Side-chain swaps in a minibinder for an RNA 2',3'-cyclic phosphodiesterase

The target is RNA 2',3'-cyclic phosphodiesterase from unclassified Candidatus Micrarchaeota.

Target sequence: MRCFLAVVLPAEIRQELAEVQREARQLGLKATWPGAGEMHATLAFYGELDGNALREKIEALSAVSFKPFEAAVAGVGFFPDASRPRVFWAGVNGLEALQAETSKAAGYRNDKPFHGHVTLCRVKGGENVGRLAEFAAKTGNRNFGAFTVSEFVLKESKPTARGPVYIDLQKFGLAERG

Starting binder: MSERVRRLVREVVEEFAKEGRISEALASFVLGGFDPGMELYDLAEKLERKGKSDEQIKEALRKRLREILEE

The predicted pose of the binder on its target:
């Protein structure tokens, strides 16, 4: 199973981001646009796991003790940069401590500092990319909202002809623990 | 995914960062398994299963990352 760990955004924030996607789609890009129900901030990509490796990850992640906390969705950016945009994303701030704790539990090595984000579109060609860069500059550091992170989710990614399909394998609740 | 796959992807991404073709912050995005990082890990795993050498895998990763950056 192709597995990853994520925080799912609440409906209100997903709606704000979907509005940004709708406006950006009018720019005439050759791109793919993740659906609102597929909006998440990835904490770690585990890749292909067999049944034993998957069970081990679930056991390790179930032992994580972490209090609920606030995260914020704000700002937009590009990979690799605005001059050659391939991924257009919105920033997710405040996930760093949870990402570090779940990485420690799961034995996931972070080679570089973590930067939370959610993908808004994947650009598939050069058409009108300058308009997307201008749109992003106008959007700037717009605040899309804050939310309480109360769980993280282990997910399977299944590739299909119409794009990836995500299945929740295990949810992990965050709770106050003395 | 194997430690070998993680190492090979990291080495290629760090080469690109050292050459100034991506920033260190964006290298972190890629290595954290974000798009396009997930694609690089998938490619490396596929080639590992096919018995490819470290250098064959790294060259495929370089080619793919160049394509992503140039398109």
């Amino acid at each position: 199973m192709r597995c990853f760990l994520a925080v799912v955004l609440p409906a209100e924030i997903r709606q704000e981001l979907a509005e940004v996607q709708r406006e950006a789609r009018q720019l005439g890009l050759k791109a793919t646009w993740p659906g609102a129900g597929e909006m998440h901030a990835t904490l770690a990509f585990y890749g292909e796991l067999d049944g034993n490796a998957l069970r081990e990850k679930i056991e390790a992640l179930s032992a994580v003790s972490f209090k609920p906390f606030e995260a914020a969705v704000a700002g937009v950016g590009f990979f690799p940069d605005a001059s050659r945009p391939r991924v257009f994303w919105a920033g997710v701030n405040g996930l760093e401590a949870l990402q570090a704790e779940t990485s420690k539990a799961a034995g996931y090595r972070n080679d570089k500092p973590f930067h939370g984000h959610v993908t808004l579109c994947r650009v598939k060609g050069g058409e009108n990319v300058g308009r997307l860069a201008e749109f992003a500059a106008k959007t700037g550091n717009r605040n899309f909202g804050a939310f309480t992170v109360s769980e993280f989710v282990l997910k399977e990614s299944k590739p299909t002809a119409r794009g990836p399909v995500y299945i929740d394998l295990q949810k992990f609740g965050l709770a106050e623990r003395g | 995914m194997s430690e070998r796959v993680r190492r090979l992807v990291r080495e290629v991404v760090e080469e690109f960062a050292k050459e100034g073709r991506i920033s260190e912050a964006l290298a972190s995005f890629v290595l954290g398994g974000f798009d396009p990082g997930m694609e690089l890990y998938d490619l490396a795993e596929k080639l590992e299963r096919k018995g490819k050498s470290d250098e064959q895998i790294k060259e495929a990763l370089r080619k793919r990352l160049r394509e992503i950056l140039e398109e």

All structures and binding effects described here are computed predictions, not measurements.

Problem: Does swapping the binder's serine 28 to isoleucine make its association with the target less stable?

Solution: Yes, the association is predicted to be less stable, so we keep the starting design. Neither version is placed reliably on the target, so contacts cannot explain this helix 2 result.

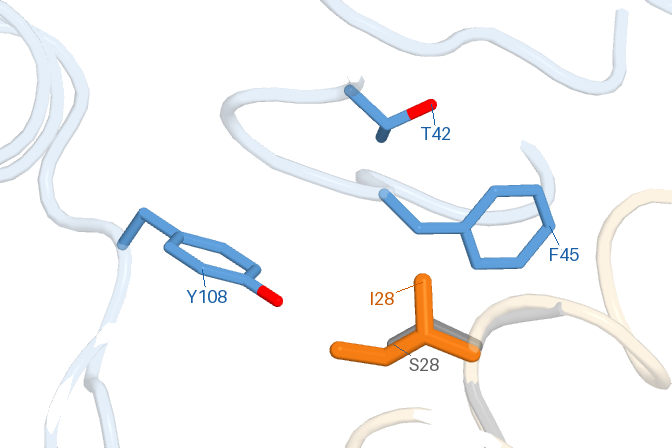
Serine 28 to isoleucine, with the old side chain gray, the new one orange, and target Thr42, Phe45 and Tyr108 blue. Each close-up shows one of several predicted models, with close polar atoms joined by dashes; only those that persist from model to model count as bonds in the text.

Problem: Could methionine 1 to alanine boost affinity for the target?

Solution: No, it reduces predicted binding, and the starting design stays. The swap shortens a side chain in the opening loop, but without a dependable complex for either version, the cause is unclear.

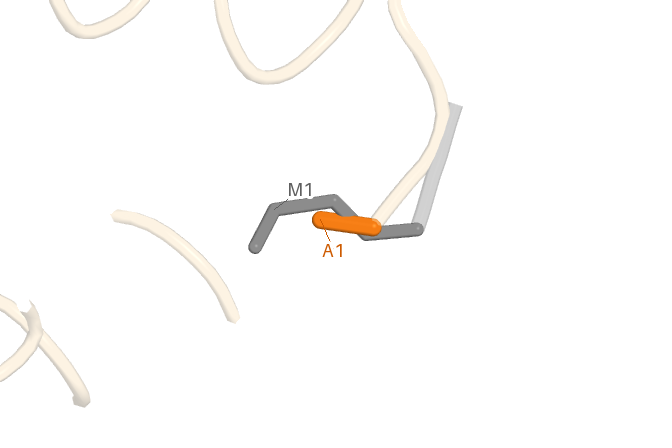
Methionine 1 to alanine, with no target residue near enough to draw.

Problem: True or false: swapping phenylalanine 29 to methionine and phenylalanine 34 to methionine would outperform the starting design.

Solution: True, by a wide predicted margin, and both swaps carry forward. The binder now has a definite seat. Its Met29, in helix 2, rests against target Trp89, His115 and His117, while its Met34, in the following loop, meets target Phe79, Val87, Trp89 and His117. Flexible methionines may fit this ring-rich surface better than rigid phenylalanines, though we cannot credit either swap alone.

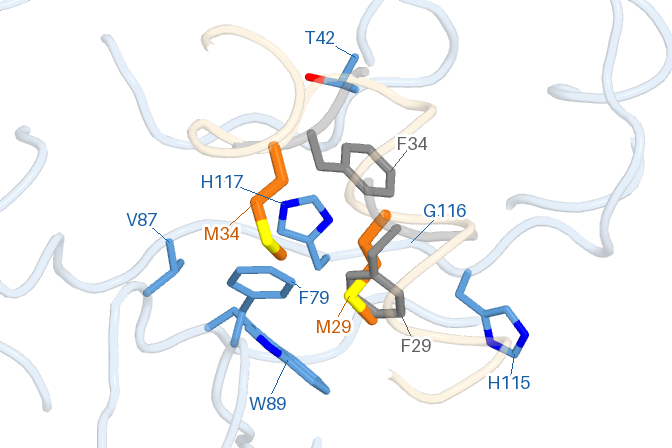
Phenylalanines 29 and 34 to methionine, with target residues including Phe79, Val87, Trp89, His115 and His117.

Problem: Does alanine 25 to leucine sacrifice binding strength?

Solution: No, computed strength improves, and we keep the leucine. Both side chains touch target His115 from helix 2, but the larger may cover it better. Elsewhere, binder Arg6 gains a hydrogen bond to the backbone of target Arg109, and binder Glu14 no longer sits beside the like charge of target Asp111. Binder Ser28 leaves target His115 and, along with binder Leu31, meets target Lys112. These shifts may also contribute.

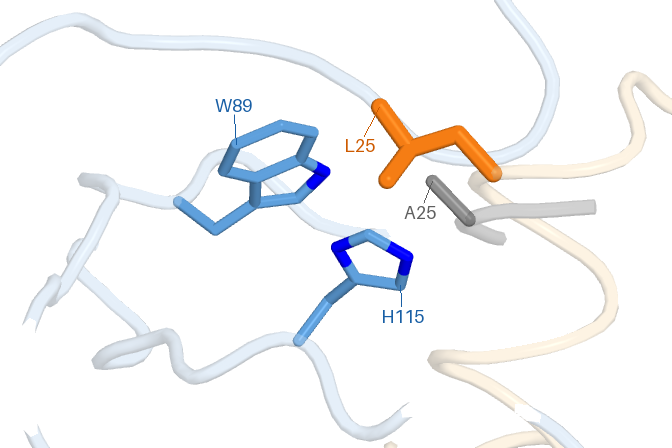
Alanine 25 to leucine, beside target Trp89 and His115.

Problem: Consider methionine 1 to isoleucine with glycine 33 to leucine. Does the pair raise, lower or preserve binding?

Solution: It lowers predicted binding sharply and is dropped. Binder Met1 lies against target Phe45 and Tyr46, bonding backbone to backbone with the latter, and binder Gly33, in a loop, grazes that same Phe45. After the swaps, no reliable placement remains. Leucine may need more room than glycine leaves, but either swap could be responsible.

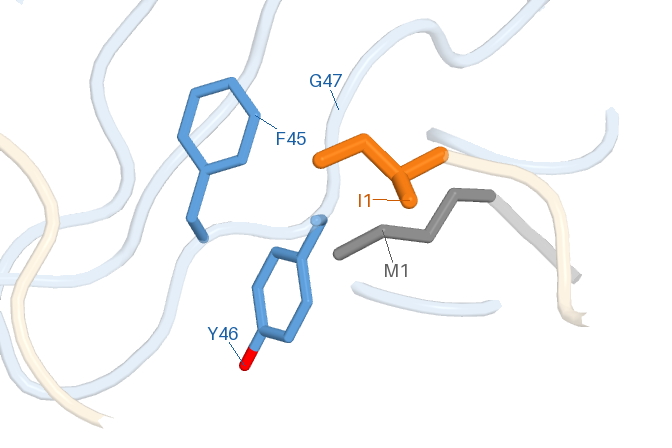
Methionine 1 to isoleucine, beside target Phe45, Tyr46 and Gly47.

Problem: Do arginine 10 to lysine and leucine 69 to arginine make the association less stable?

Solution: Yes, far less stable in the prediction, so neither stays. Binder Arg10, in helix 1, forms a salt bridge with target Asp111. Binder Leu69, in helix 4, nestles against target Phe79 and Pro80. The new design has no settled position. Since lysine keeps the charge, we might suspect the arginine facing a nonpolar patch, but the pair cannot prove it.

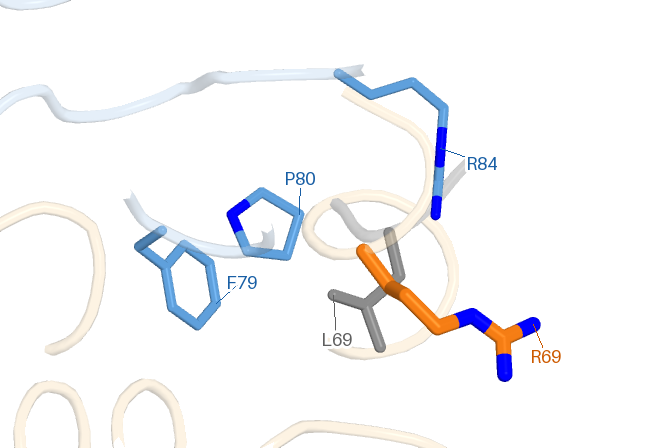
Leucine 69 to arginine, with target Phe79, Pro80 and Arg84.

Problem: Could glutamate 3 to arginine with leucine 69 to aspartate boost affinity?

Solution: No, expected binding falls steeply, and we discard both. Binder Glu3, in helix 1, only brushes target Gly107, whereas binder Leu69 covers target Phe79 and Pro80. Placement again becomes uncertain. That patch plausibly dislikes either charge, although each test includes a second swap.

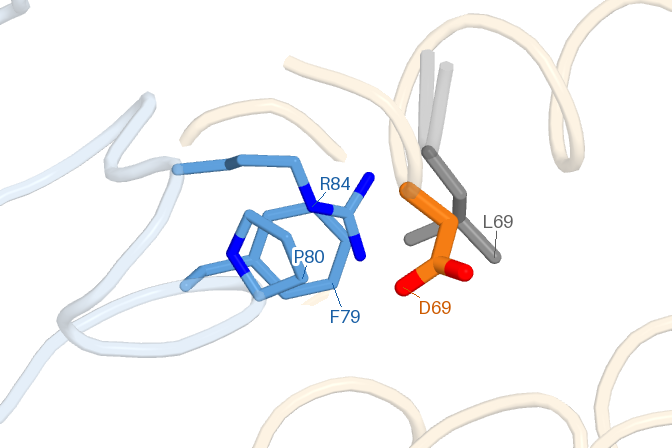
Leucine 69 to aspartate, with target Phe79, Pro80 and Arg84.

Problem: True or false: swapping glycine 32 to aspartate would beat the best design so far.

Solution: False, it is predicted to do far worse, so glycine stays. Binder Gly32, in helix 2, skims target Thr42 and Phe45, while aspartate hydrogen-bonds to target Tyr108. The new bond does not explain the loss. Perhaps fitting a charged group into a tight space costs more than the bond repays.

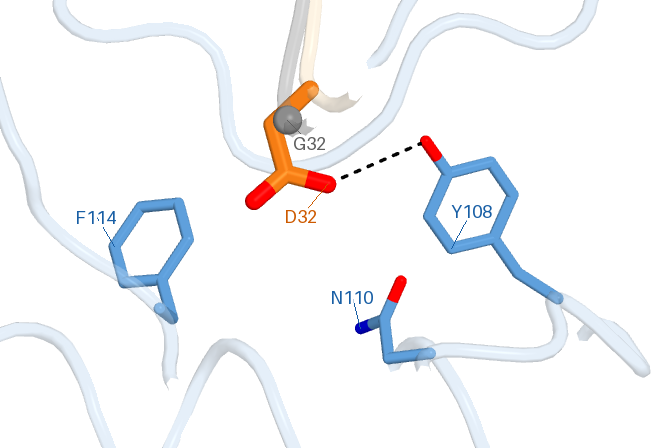
Glycine 32 to aspartate, near target Tyr108, Asn110 and Phe114.

Problem: Do glutamate 45 to tyrosine and leucine 65 to phenylalanine sacrifice binding strength?

Solution: No, modelled strength improves, and this becomes the best design so far. In helix 3, binder Tyr45 still touches target Glu48, giving up glutamate's hydrogen bond to its backbone but removing a like charge. In helix 4, binder Phe65 reaches target Phe79, where leucine has no consistent contact. Charge relief, ring contact or both could account for the gain.

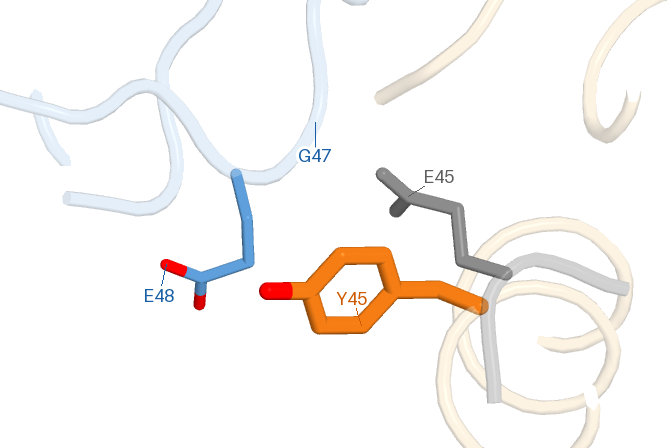
Glutamate 45 to tyrosine, beside target Gly47 and Glu48.

Problem: Consider arginine 10 to histidine with leucine 25 to tyrosine. Does binding rise, fall or hold?

Solution: Predicted binding falls greatly, and we keep neither. With no trustworthy placement, we lose sight of binder Arg10's bridge to target Asp111 and binder Leu25's contact with target His115. Histidine, short and mostly neutral, is probably a poor bridging partner, and tyrosine may be too bulky.

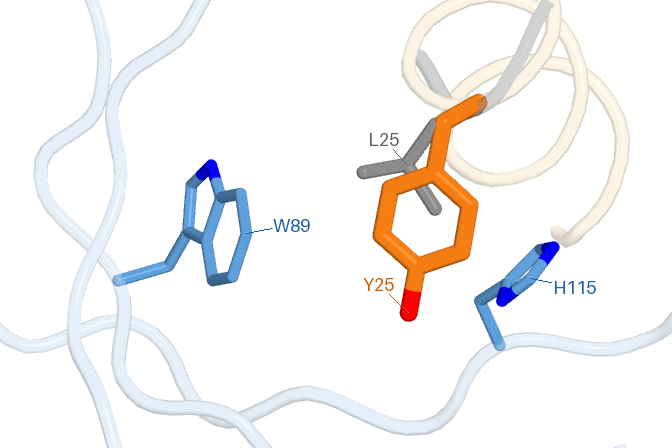
Leucine 25 to tyrosine, with target Trp89 and His115.

Problem: Does methionine 1 to isoleucine, on its own, make the association less stable?

Solution: Yes, computed stability drops, so methionine remains. Binder Met1 lies along target Phe45, Tyr46 and Gly47, with backbone hydrogen bonds to target Tyr46 and Glu48. Isoleucine keeps only the Tyr46 contacts. Binder Glu71 also loses its salt bridge to target Arg86, though binder Arg6 gains a hydrogen bond to target Tyr108. Since alanine also does worse, a long, unbranched chain seems to suit this target strand.

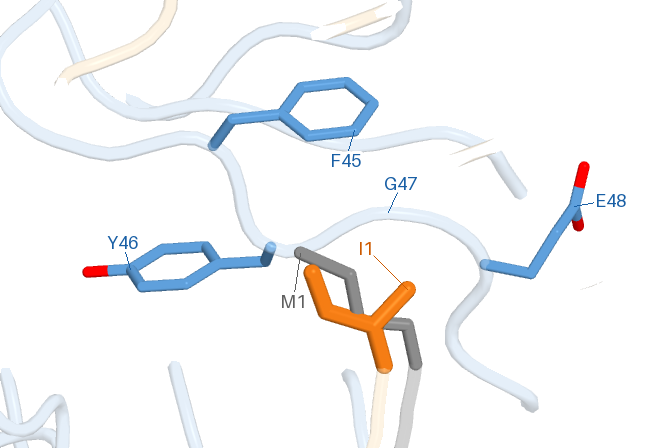
Methionine 1 to isoleucine, along target Phe45, Tyr46, Gly47 and Glu48.

Problem: Could tyrosine 45 to lysine with phenylalanine 65 to tyrosine boost affinity?

Solution: No, predicted binding is much weaker, and both are set aside. The old residues touch target Glu48 and Phe79 respectively, while the new design cannot be placed with confidence. Lysine might be expected to attract Glu48, so charge alone offers no explanation. Burying the new hydroxyl at binder position 65 could be costly, but that swap is not isolated.

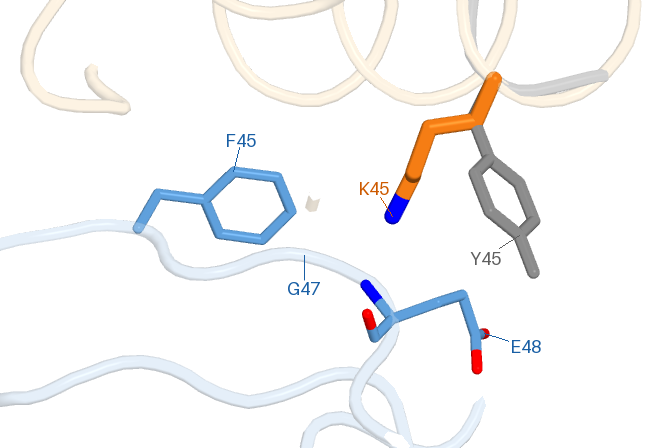
Tyrosine 45 to lysine, with target Phe45, Gly47 and Glu48.

Problem: True or false: arginine 10 to glycine with glutamate 67 to tyrosine would outperform the best design so far.

Solution: False, it falls far behind in the prediction, finds no clear seat and is dropped. Binder Glu67, in helix 4, has only a glancing contact with target Arg86. Glycine removes the side chain that bridges to target Asp111 and may loosen helix 1, making it the likelier, though unproven, cause.

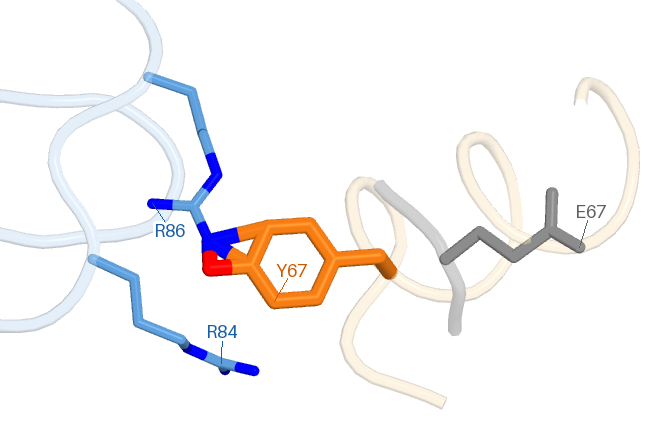
Glutamate 67 to tyrosine, near target Arg84 and Arg86.

Problem: Does tyrosine 45 to glutamine sacrifice binding strength?

Solution: No, predicted strength is about the same, and tyrosine stays. Glutamine also touches target Glu48 and adds a hydrogen bond to its backbone. The ring therefore seems dispensable when another neutral, polar side chain takes its place.

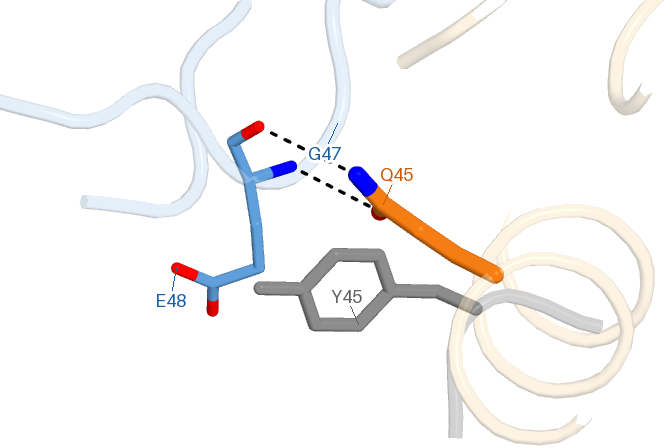
Tyrosine 45 to glutamine, beside target Gly47 and Glu48.

Problem: Consider arginine 6 to proline. Does it raise, lower or preserve binding?

Solution: It lowers modelled binding severely, so we retain arginine. Binder Arg6 leans on target Tyr108 and hydrogen-bonds to the backbone of target Arg109, whereas proline scarcely reaches that tyrosine. Binder Met1 also loses target Phe45 and Tyr46, and new helix 3 contacts with target Arg2 and Gly47 apparently fail to compensate. Proline probably distorts helix 1 as well.

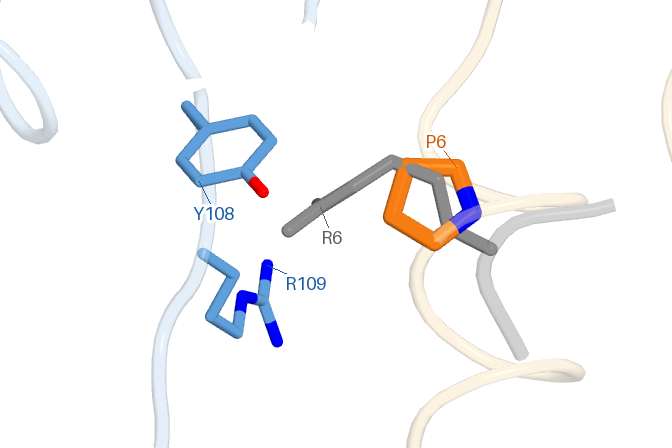
Arginine 6 to proline, near target Tyr108 and Arg109.

The best design overall carries Leu25, Met29, Met34, Tyr45 and Phe65, and is predicted to bind far better than the start.

Its sequence: MSERVRRLVREVVEEFAKEGRISELLASMVLGGMDPGMELYDLAYKLERKGKSDEQIKEALRKRFREILEE

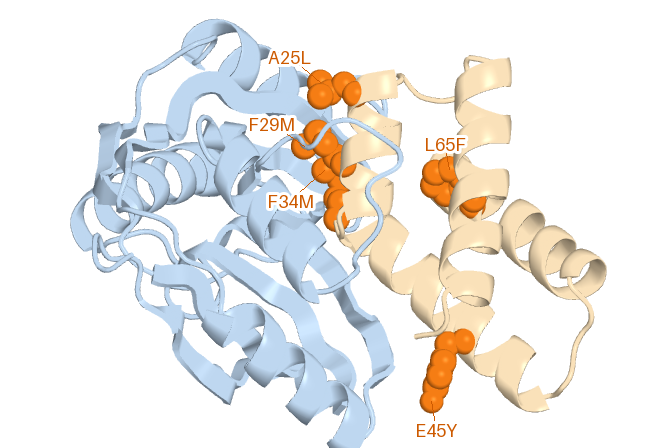
The whole final complex, with the target pale blue, the binder pale orange and side chains that differ from the start as orange spheres.

What, then, does this target want? The predictions favor nonpolar cover for target Phe79, Pro80, Trp89, His115 and His117. The binder supplies it with flexible methionines at 29 and 34, leucines at 25 and 69, and phenylalanine at 65, though only Leu25 is tested alone. Around that patch, they favor binder Met1 along the strand bearing target Tyr46, binder Arg6 and Arg10 facing the target's Tyr108 to Asp111 loop, and neutral tyrosine or glutamine at binder position 45.

They disfavor a short or branched residue at binder position 1, proline at 6, aspartate at 32 and, in the starting design, isoleucine at 28. Less certainly, because the swaps come in pairs, they also disfavor charge at 69, leucine at 33, tyrosine at 25 or 65, lysine at 45 and replacing Arg10.